Q: Which surface of the THAP4-like heme-binding beta-barrel domain-containing protein from the Telluria group does this 63-residue minibinder cover?

Target: MFSLDDFAQLQFLEGRWKGVAPYGKEFFEEYTRPEPAVFQSHRFPDSAFTGHTDGATISLKDGEVISQWGEYTWKASSIGADSAAFEPVNAPSQFVWRRVDDATLEARQHWTADGKAQEFTLQLTKLN

Starting binder: GEDLSEEEMMEIILEKMPLLSTKQRREVERELREAAKLGRRARRRAIRRIYRKVMRILNAMFQ

Here is the predicted structure of the unmutated complex.
């Protein structure tokens, strides 16, 4: 069970970030905290940060932390000041965020394809 | 998007297929087989829907 103080540790996600998808394309992502119990991400195709196309709503409800991206949901299994792990409930992958430093975030994804475990790590650079 | 031809969308779908989970790949393959049975205009619309679905899956997987 996560408290609001546990949930607030996700504040390491806040800001504007640049990453490179596994298929080679740059993407831009902004995390905000519109409510004490909600973080919201938006993904953008360029650094203008306008016209977002996708994003997750991460919320605390009844001691559970749920991330929802479209039809997909994850449940947090751990939350700390420098990392958070999310397990799929109805989603294609498991992922772990890790704060490397104030300007660098890693997002490690795990999934299964053709019966084999797959892994990919995104590196996100903070833009300010 | 709207700028891509049916052929280009199909090429991207097939190129990205290996990144999908087994369950997702099977569903996309089924949808592609159903699209192949349609007339040209309906097939293009179906391929566009599949393309958008694949891109949404990838964005969600690699957050």
């Amino acid at each position: 069970m996560f408290s609001l103080d546990d949930f607030a540790q996700l504040q390491f996600l806040e800001g504007r970030w640049k990453g490179v998808a596994p298929y080679g394309k740059e993407f831009f992502e902004e995390y905000t905290r519109p409510e004490p119990a909600v973080f919201q991400s938006h993904r953008f195709p360029d650094s203008a940060f306008t016209g977002h196309t996708d994003g997750a709503t991460i919320s605390l409800k009844d001691g559970e932390v749920i991330s929802q991206w479209g039809e997909y949901t994850w449940k947090a299994s751990s939350i700390g000041a420098d990392s958070a792990a999310f397990e799929p409930v109805n989603a294609p992958s498991q992922f772990v965020w890790r704060r490397v430093d104030d300007a660098t975030l890693e997002a490690r994804q795990h999934w299964t394809a053709d019966g084999k475990a797959q892994e990919f790590t995104l590196q996100l650079t903070k833009l300010n | 998007g709207e700028d891509l031809s049916e052929e280009e969308m199909m090429e991207i779908i097939l190129e990205k297929m290996p990144l999908l989970s087994t369950k997702q790949r099977r569903e996309v393959e089924r949808e592609l087989r159903e699209a192949a049975k349609l007339g040209r205009r309906a097939r293009r619309r179906a391929i566009r829907r599949i393309y958008r679905k694949v891109m949404r899956i990838l964005n969600a997987m690699f957050q």

A: It covers an aromatic-rich stretch of the barrel's strands, including target W69, Y72, F95 and W111, with charged R43 and D54 nearby. It also reaches the target loops carrying Y23, P92 and D114. All structures and binding effects here are computational predictions, with no experimental measurements behind them.

Q: What does F62W do, in the binder's C-terminal loop?

A: Predicted binding is weaker. Binder F62 rests against target P22, Q109 and W111, and its backbone hydrogen-bonds to target R43. The tryptophan variant has no reliable placement, so its contacts are unknown, but the larger ring may fit this space poorly. The starting design remains the current lead.

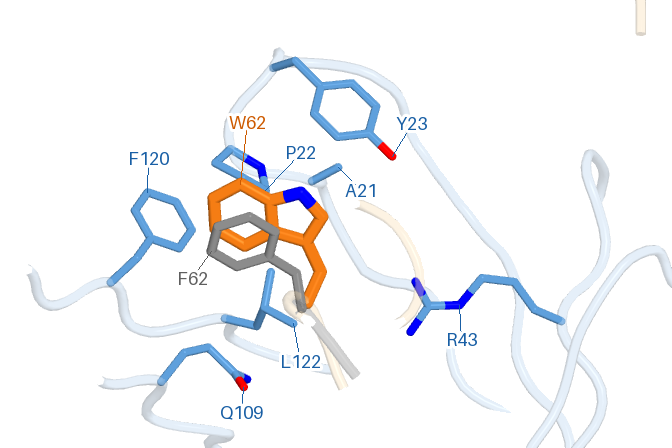
F62W laid onto the earlier pose near target P22, R43 and Q109, with the old side chain gray, the new one orange and target residues blue. Throughout, dashed lines are the polar contacts of just the one model drawn; the text counts only contacts that most of the models share.

Q: And Q24E/F62H, which also changes helix 2?

A: It ranks lower. Binder Q24 only grazes target Y72 and P92, and glutamate adds a charge there, while histidine replaces F62 with a smaller, more polar ring. The binding mode becomes uncertain, and the substitutions cannot be judged separately.

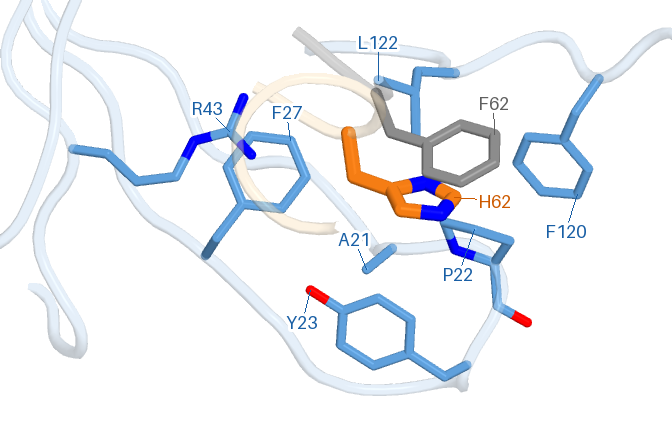
F62H laid onto the earlier pose, near target P22, F27 and R43.

Q: How does R25K/F62Y fare?

A: Computed binding goes down. Binder R25 forms a salt bridge with target D114, which lysine could in principle keep. Tyrosine adds a hydroxyl that may lack a partner. Without a dependable model of the complex, either substitution could be responsible.

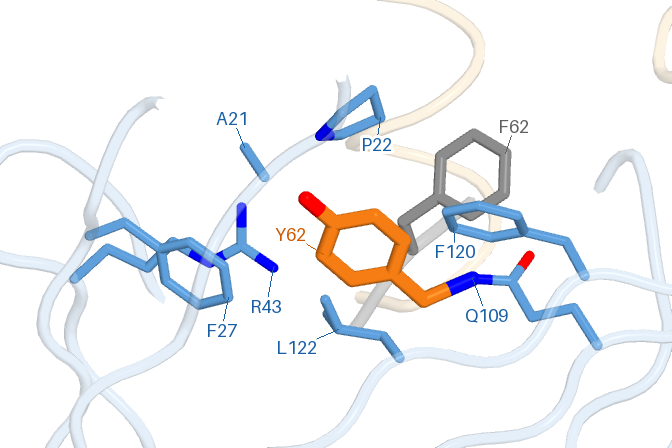
F62Y with target P22, R43, Q109 and F120.

Q: What about N59L, in helix 3?

A: The variant ranks lower. Binder N59 hydrogen-bonds to target Y23 and D54 and lies against target W69. Leucine is similar in size but cannot make side-chain hydrogen bonds, which may be why no convincing pose emerges.

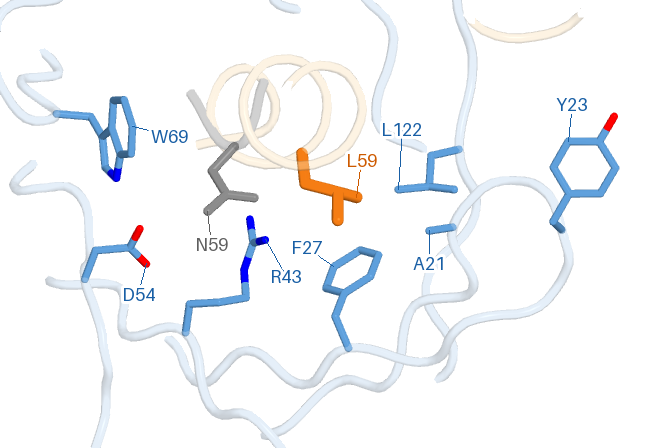
N59L among target Y23, R43, D54 and W69.

Q: What happens with K16R/R25K, in helices 1 and 2?

A: Predicted binding is much stronger, and this becomes the current lead. Binder R16 lies against target Y23 as the lysine did, and binder K25 keeps the salt bridge to target D114. Binder Q24 also gains a hydrogen bond to target Y72. Arginine's flat, charged end may suit a tyrosine ring, but such similar contacts do not explain so large a gain, and neither substitution can take the credit alone.

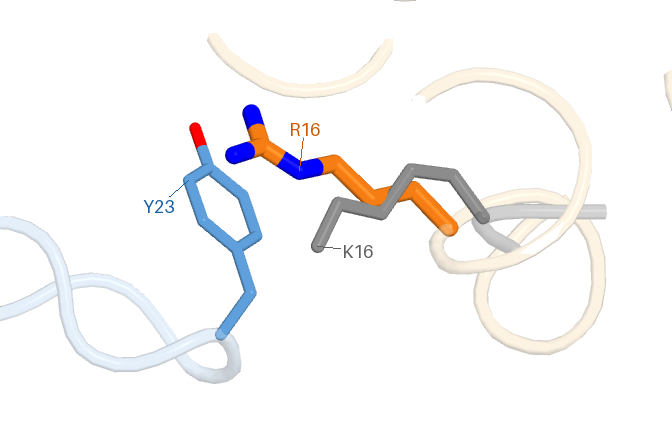
K16R beside target Y23.

Q: With those carried forward, what does T22Y/F62L do?

A: Computed binding drops sharply. Binder T22, in helix 2, hydrogen-bonds to the backbones of target T112 and D114, whereas tyrosine only skims that loop. Binder F62 in the current lead touches target P22, Q109, W111, F120 and L122; leucine keeps L122 and otherwise meets target A21 and F27. The hydrogen bonds from binder Q24 to target Y72 and binder N59 to target D54 also go. A new salt bridge from binder R56 to target E71 evidently cannot compensate, and both substitutions may contribute.

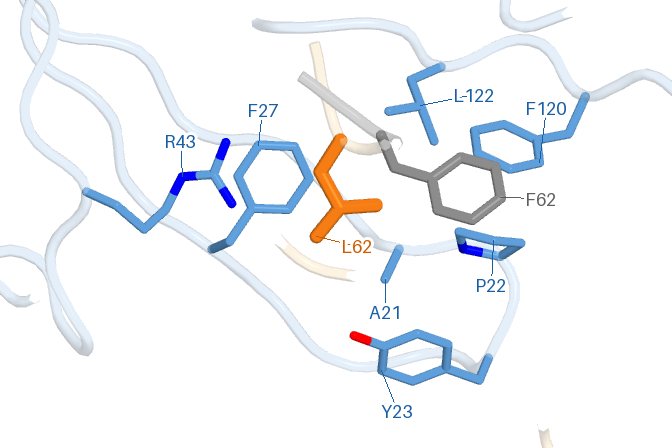
F62L with target A21, P22, F27 and L122.

Q: And A60M/F62P?

A: It ranks far lower, with no trustworthy pose. Binder A60, in helix 3, sits against target W69 and Y72, where methionine may be too long. Proline removes the aromatic ring of F62 and constrains the backbone. Either could be disruptive.

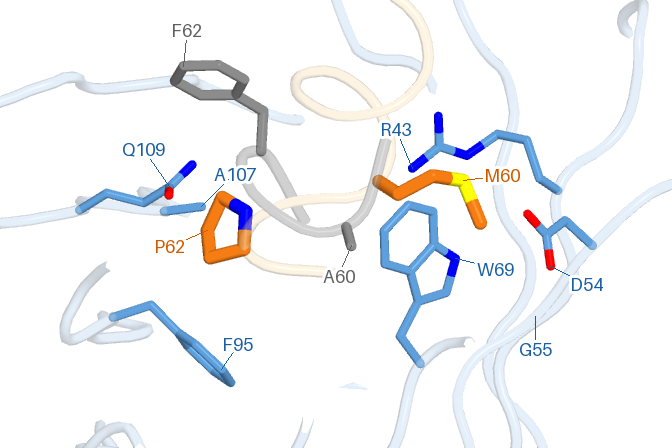
A60M/F62P with target R43, W69, F95 and Q109.

Q: What comes of K25N/Q63H, which alters the binder's last residue?

A: Predicted binding is about the same, so the current lead stays. Binder N25 has no stable partner, leaving the salt bridge to target D114 unmade, and binder Q24 loses its bond to target Y72. Binder H63 keeps the glutamine's contacts with target W69 and F95 and adds W74, but lacks its backbone hydrogen bond to target Q109. The lost interactions may be dispensable, or histidine's fit among the aromatic rings may offset them.

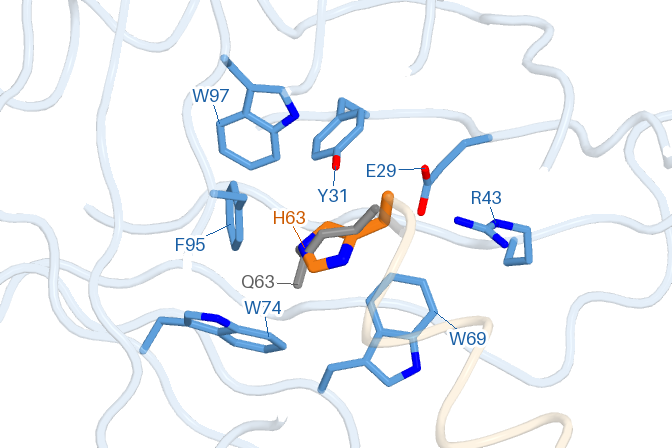
Q63H among target W69, W74 and F95.

Q: How about N59D?

A: Computed binding is essentially unchanged, and the substitution is not kept. Binder N59 hydrogen-bonds to target D54. Aspartate gives that up for a salt bridge and a backbone hydrogen bond to target R43, while staying against target W69. With both an acid and a base nearby, a small polar residue seems able to trade partners.

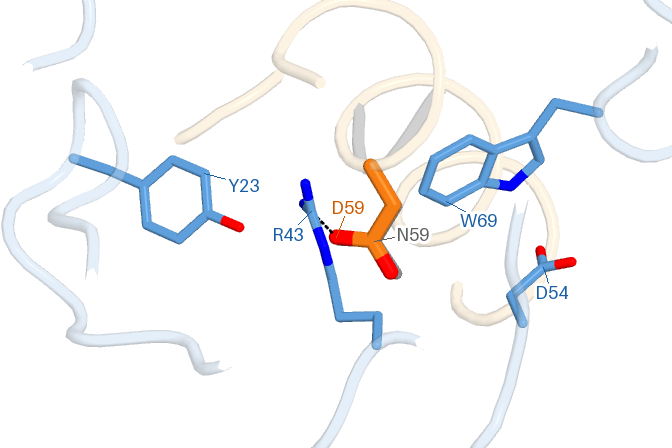
N59D with target R43, D54 and W69.

Q: What does L19D do, in helix 1?

A: The variant ranks much lower. Binder L19 touches target P22, and its backbone hydrogen-bonds to target W111. Aspartate keeps that bond but loses the nonpolar contact. Binder T22 also loses its backbone pairing with target T112, and binder Q24 leaves target Y72 and P92. A charge here probably unsettles the neighbouring stretch of the interface.

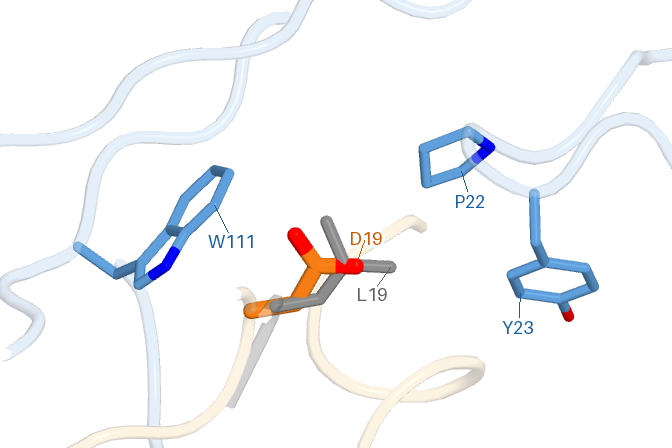
L19D near target P22, Y23 and W111.

Q: And R16M?

A: Predicted binding is much weaker. Methionine still touches target Y23, as binder R16 does, but binder T22 and Q24 lose the same contacts as with L19D. Nonpolar contact alone seems insufficient. A positive charge beside the tyrosine ring may matter, as both lysine and arginine supply one.

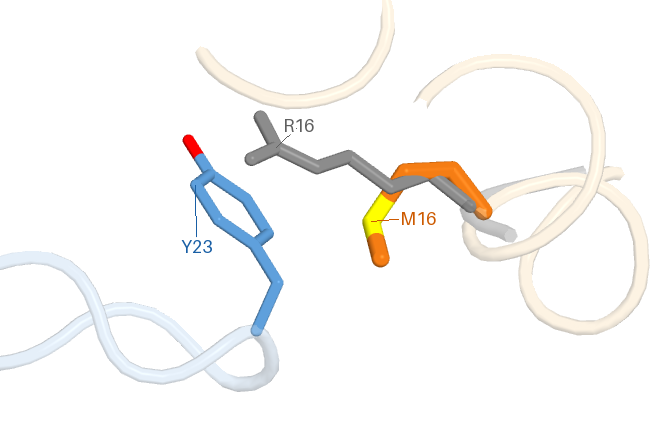
R16M beside target Y23.

Q: What does N59L do in the current lead?

A: Computed binding falls steeply, and again the binder has no well-defined position. Leucine can neither hydrogen-bond to target D54, like asparagine, nor pair with target R43, like aspartate. Together, these variants suggest that binder position 59 needs polarity.

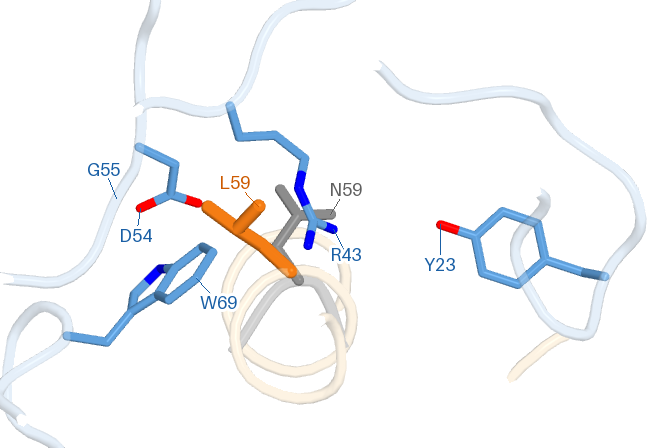
N59L laid onto the earlier pose, near target R43, D54 and W69.

Q: And F62W in the current lead?

A: It ranks far lower, though this time its contacts can be read. Like the phenylalanine, binder W62 meets target P22, Q109 and L122, but it exchanges target W111 and F120 for Y23 and F27. Binder N59 loses its hydrogen bond to target D54. The larger ring apparently has to sit differently, so extra bulk does not mean a better fit.

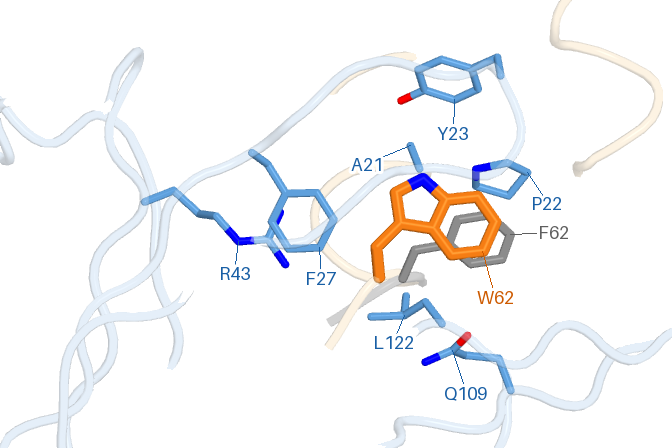
F62W with target P22, Y23, F27, Q109 and L122.

Q: How does K25L/A60E turn out?

A: Predicted binding is far weaker, and the pose is unresolved. Leucine cannot form binder K25's salt bridge with target D114, and glutamate puts a long, charged side chain where binder A60 meets target W69 and Y72. Since K25N/Q63H tolerates losing that bridge, A60E is the likelier cause, though this variant does not isolate it.

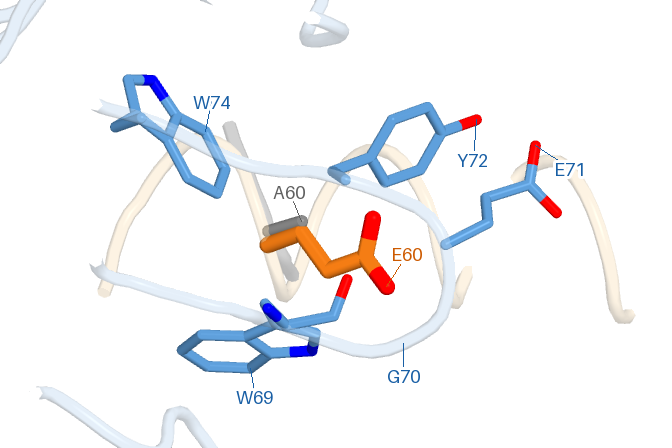
A60E laid onto the earlier pose, near target W69, E71 and Y72.

Q: What about L58D, in helix 3?

A: Computed binding goes down a long way. Binder L58 leans on target Y23, while aspartate makes no lasting contact with the target. Binder E15 now meets that tyrosine, but binder T22 loses its backbone pairing with target T112, and binder Q24 leaves target Y72 and P92. The tyrosine seems to favor a nonpolar neighbour at this position.

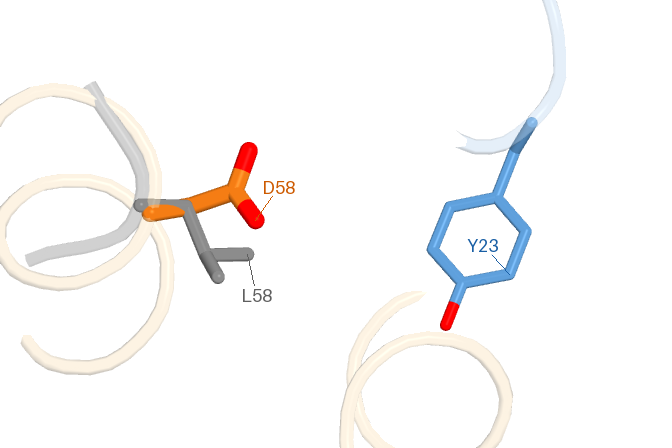
L58D near target Y23.

Q: And M61H, at the end of that helix?

A: This one ranks much lower. Binder M61 nestles against target P92 and W111. Histidine is more rigid and polar and may be unable to follow that surface, although the variant's placement is too uncertain to tell.

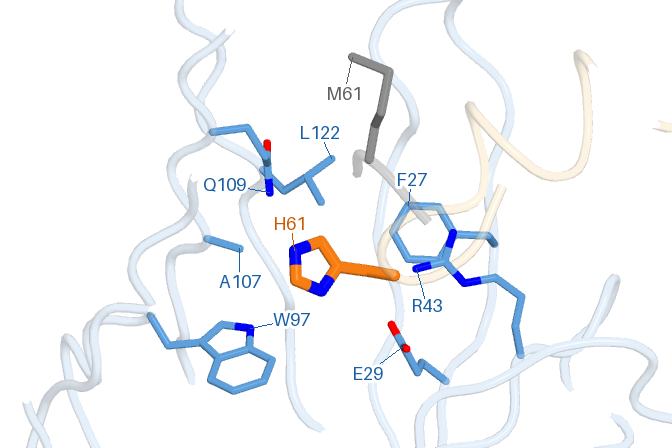
M61H laid onto the earlier pose, with target F27, R43, W97 and Q109.

Q: What is the result of R56E/Q63N?

A: Predicted binding is much weaker, with no credible binding mode. Binder R56, in helix 3, only brushes target D54 and W69, but reversing its charge could bring repulsion from that aspartate. Shortening binder Q63 could cost its contacts with target W69 and F95. The two effects cannot be separated.

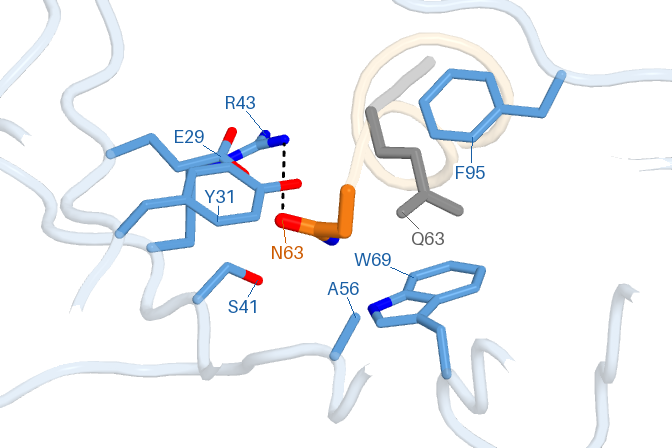
Q63N with target R43, W69 and F95.

Q: What does S21A do, in the loop between helices 1 and 2?

A: Computed binding goes up, and the variant becomes the current lead. Binder S21 makes only glancing contact with target P92, W111 and T112, whereas alanine settles against P92. Removing a hydroxyl plausibly suits the nonpolar proline ring. Binder L19 gains contact with target Y23, and binder N59 with target R43. Binder Q24 leaves target Y72 and P92, so those contacts appear nonessential.

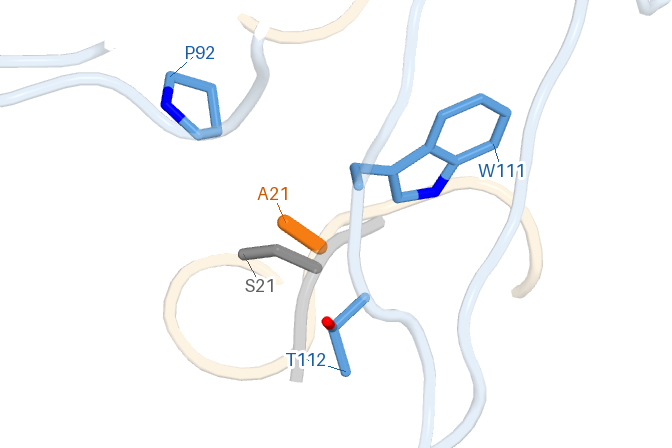
S21A with target P92, W111 and T112.

Q: With that carried forward, what does A60D do?

A: It ranks far lower, and no reliable pose is found. Aspartate adds bulk and charge where binder A60 fits against target W69 and Y72, not far from the acidic target D54. With no other substitution present, this supports the inference from the methionine and glutamate variants that the site favors a small, uncharged residue.

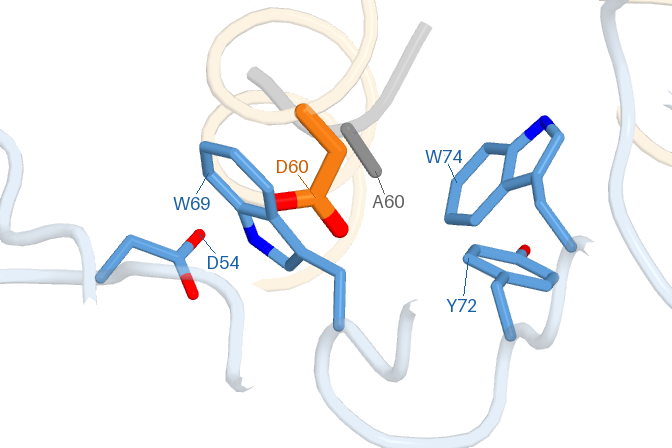
A60D laid onto the earlier pose, near target D54, W69 and Y72.

Q: Which design is best overall?

A: The one carrying K16R/S21A/R25K. Its predicted binding is much stronger than the starting design's, and its interface is modelled with confidence.

Final binder: GEDLSEEEMMEIILERMPLLATKQKREVERELREAAKLGRRARRRAIRRIYRKVMRILNAMFQ

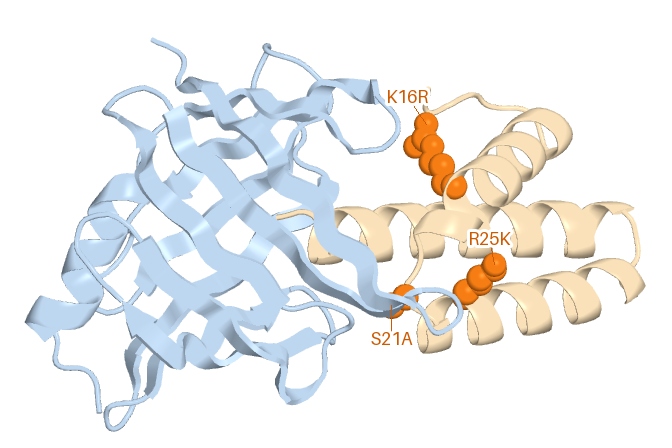
The final complex, with the target pale blue, the binder pale orange and the side chains that differ from the start as orange spheres.

Q: What does this target want from a binder?

A: The predictions favor a closely fitted C-terminal end. That means a small polar residue at binder position 59, asparagine or aspartate, near target R43 and D54; alanine at 60 against target W69 and Y72; methionine at 61 against target P92 and W111; and phenylalanine at 62 among target P22, Q109, W111 and F120. Glutamine at 63 meets target W69 and F95, and histidine appears tolerable there.

Around target P22 and Y23, they favor arginine at binder position 16 and leucines at 19 and 58. Alanine at 21 suits target P92, and threonine at 22 hydrogen-bonds to the backbone of target T112 and D114. Lysine at 25 pairs with target D114, though that bridge may be optional.

The predictions argue against acidic residues at binder positions 19, 58 and 60, methionine at 16, leucine at 59, histidine at 61 and tryptophan at 62. Every other replacement tried for binder F62 also ranks lower, although each comes with a second substitution.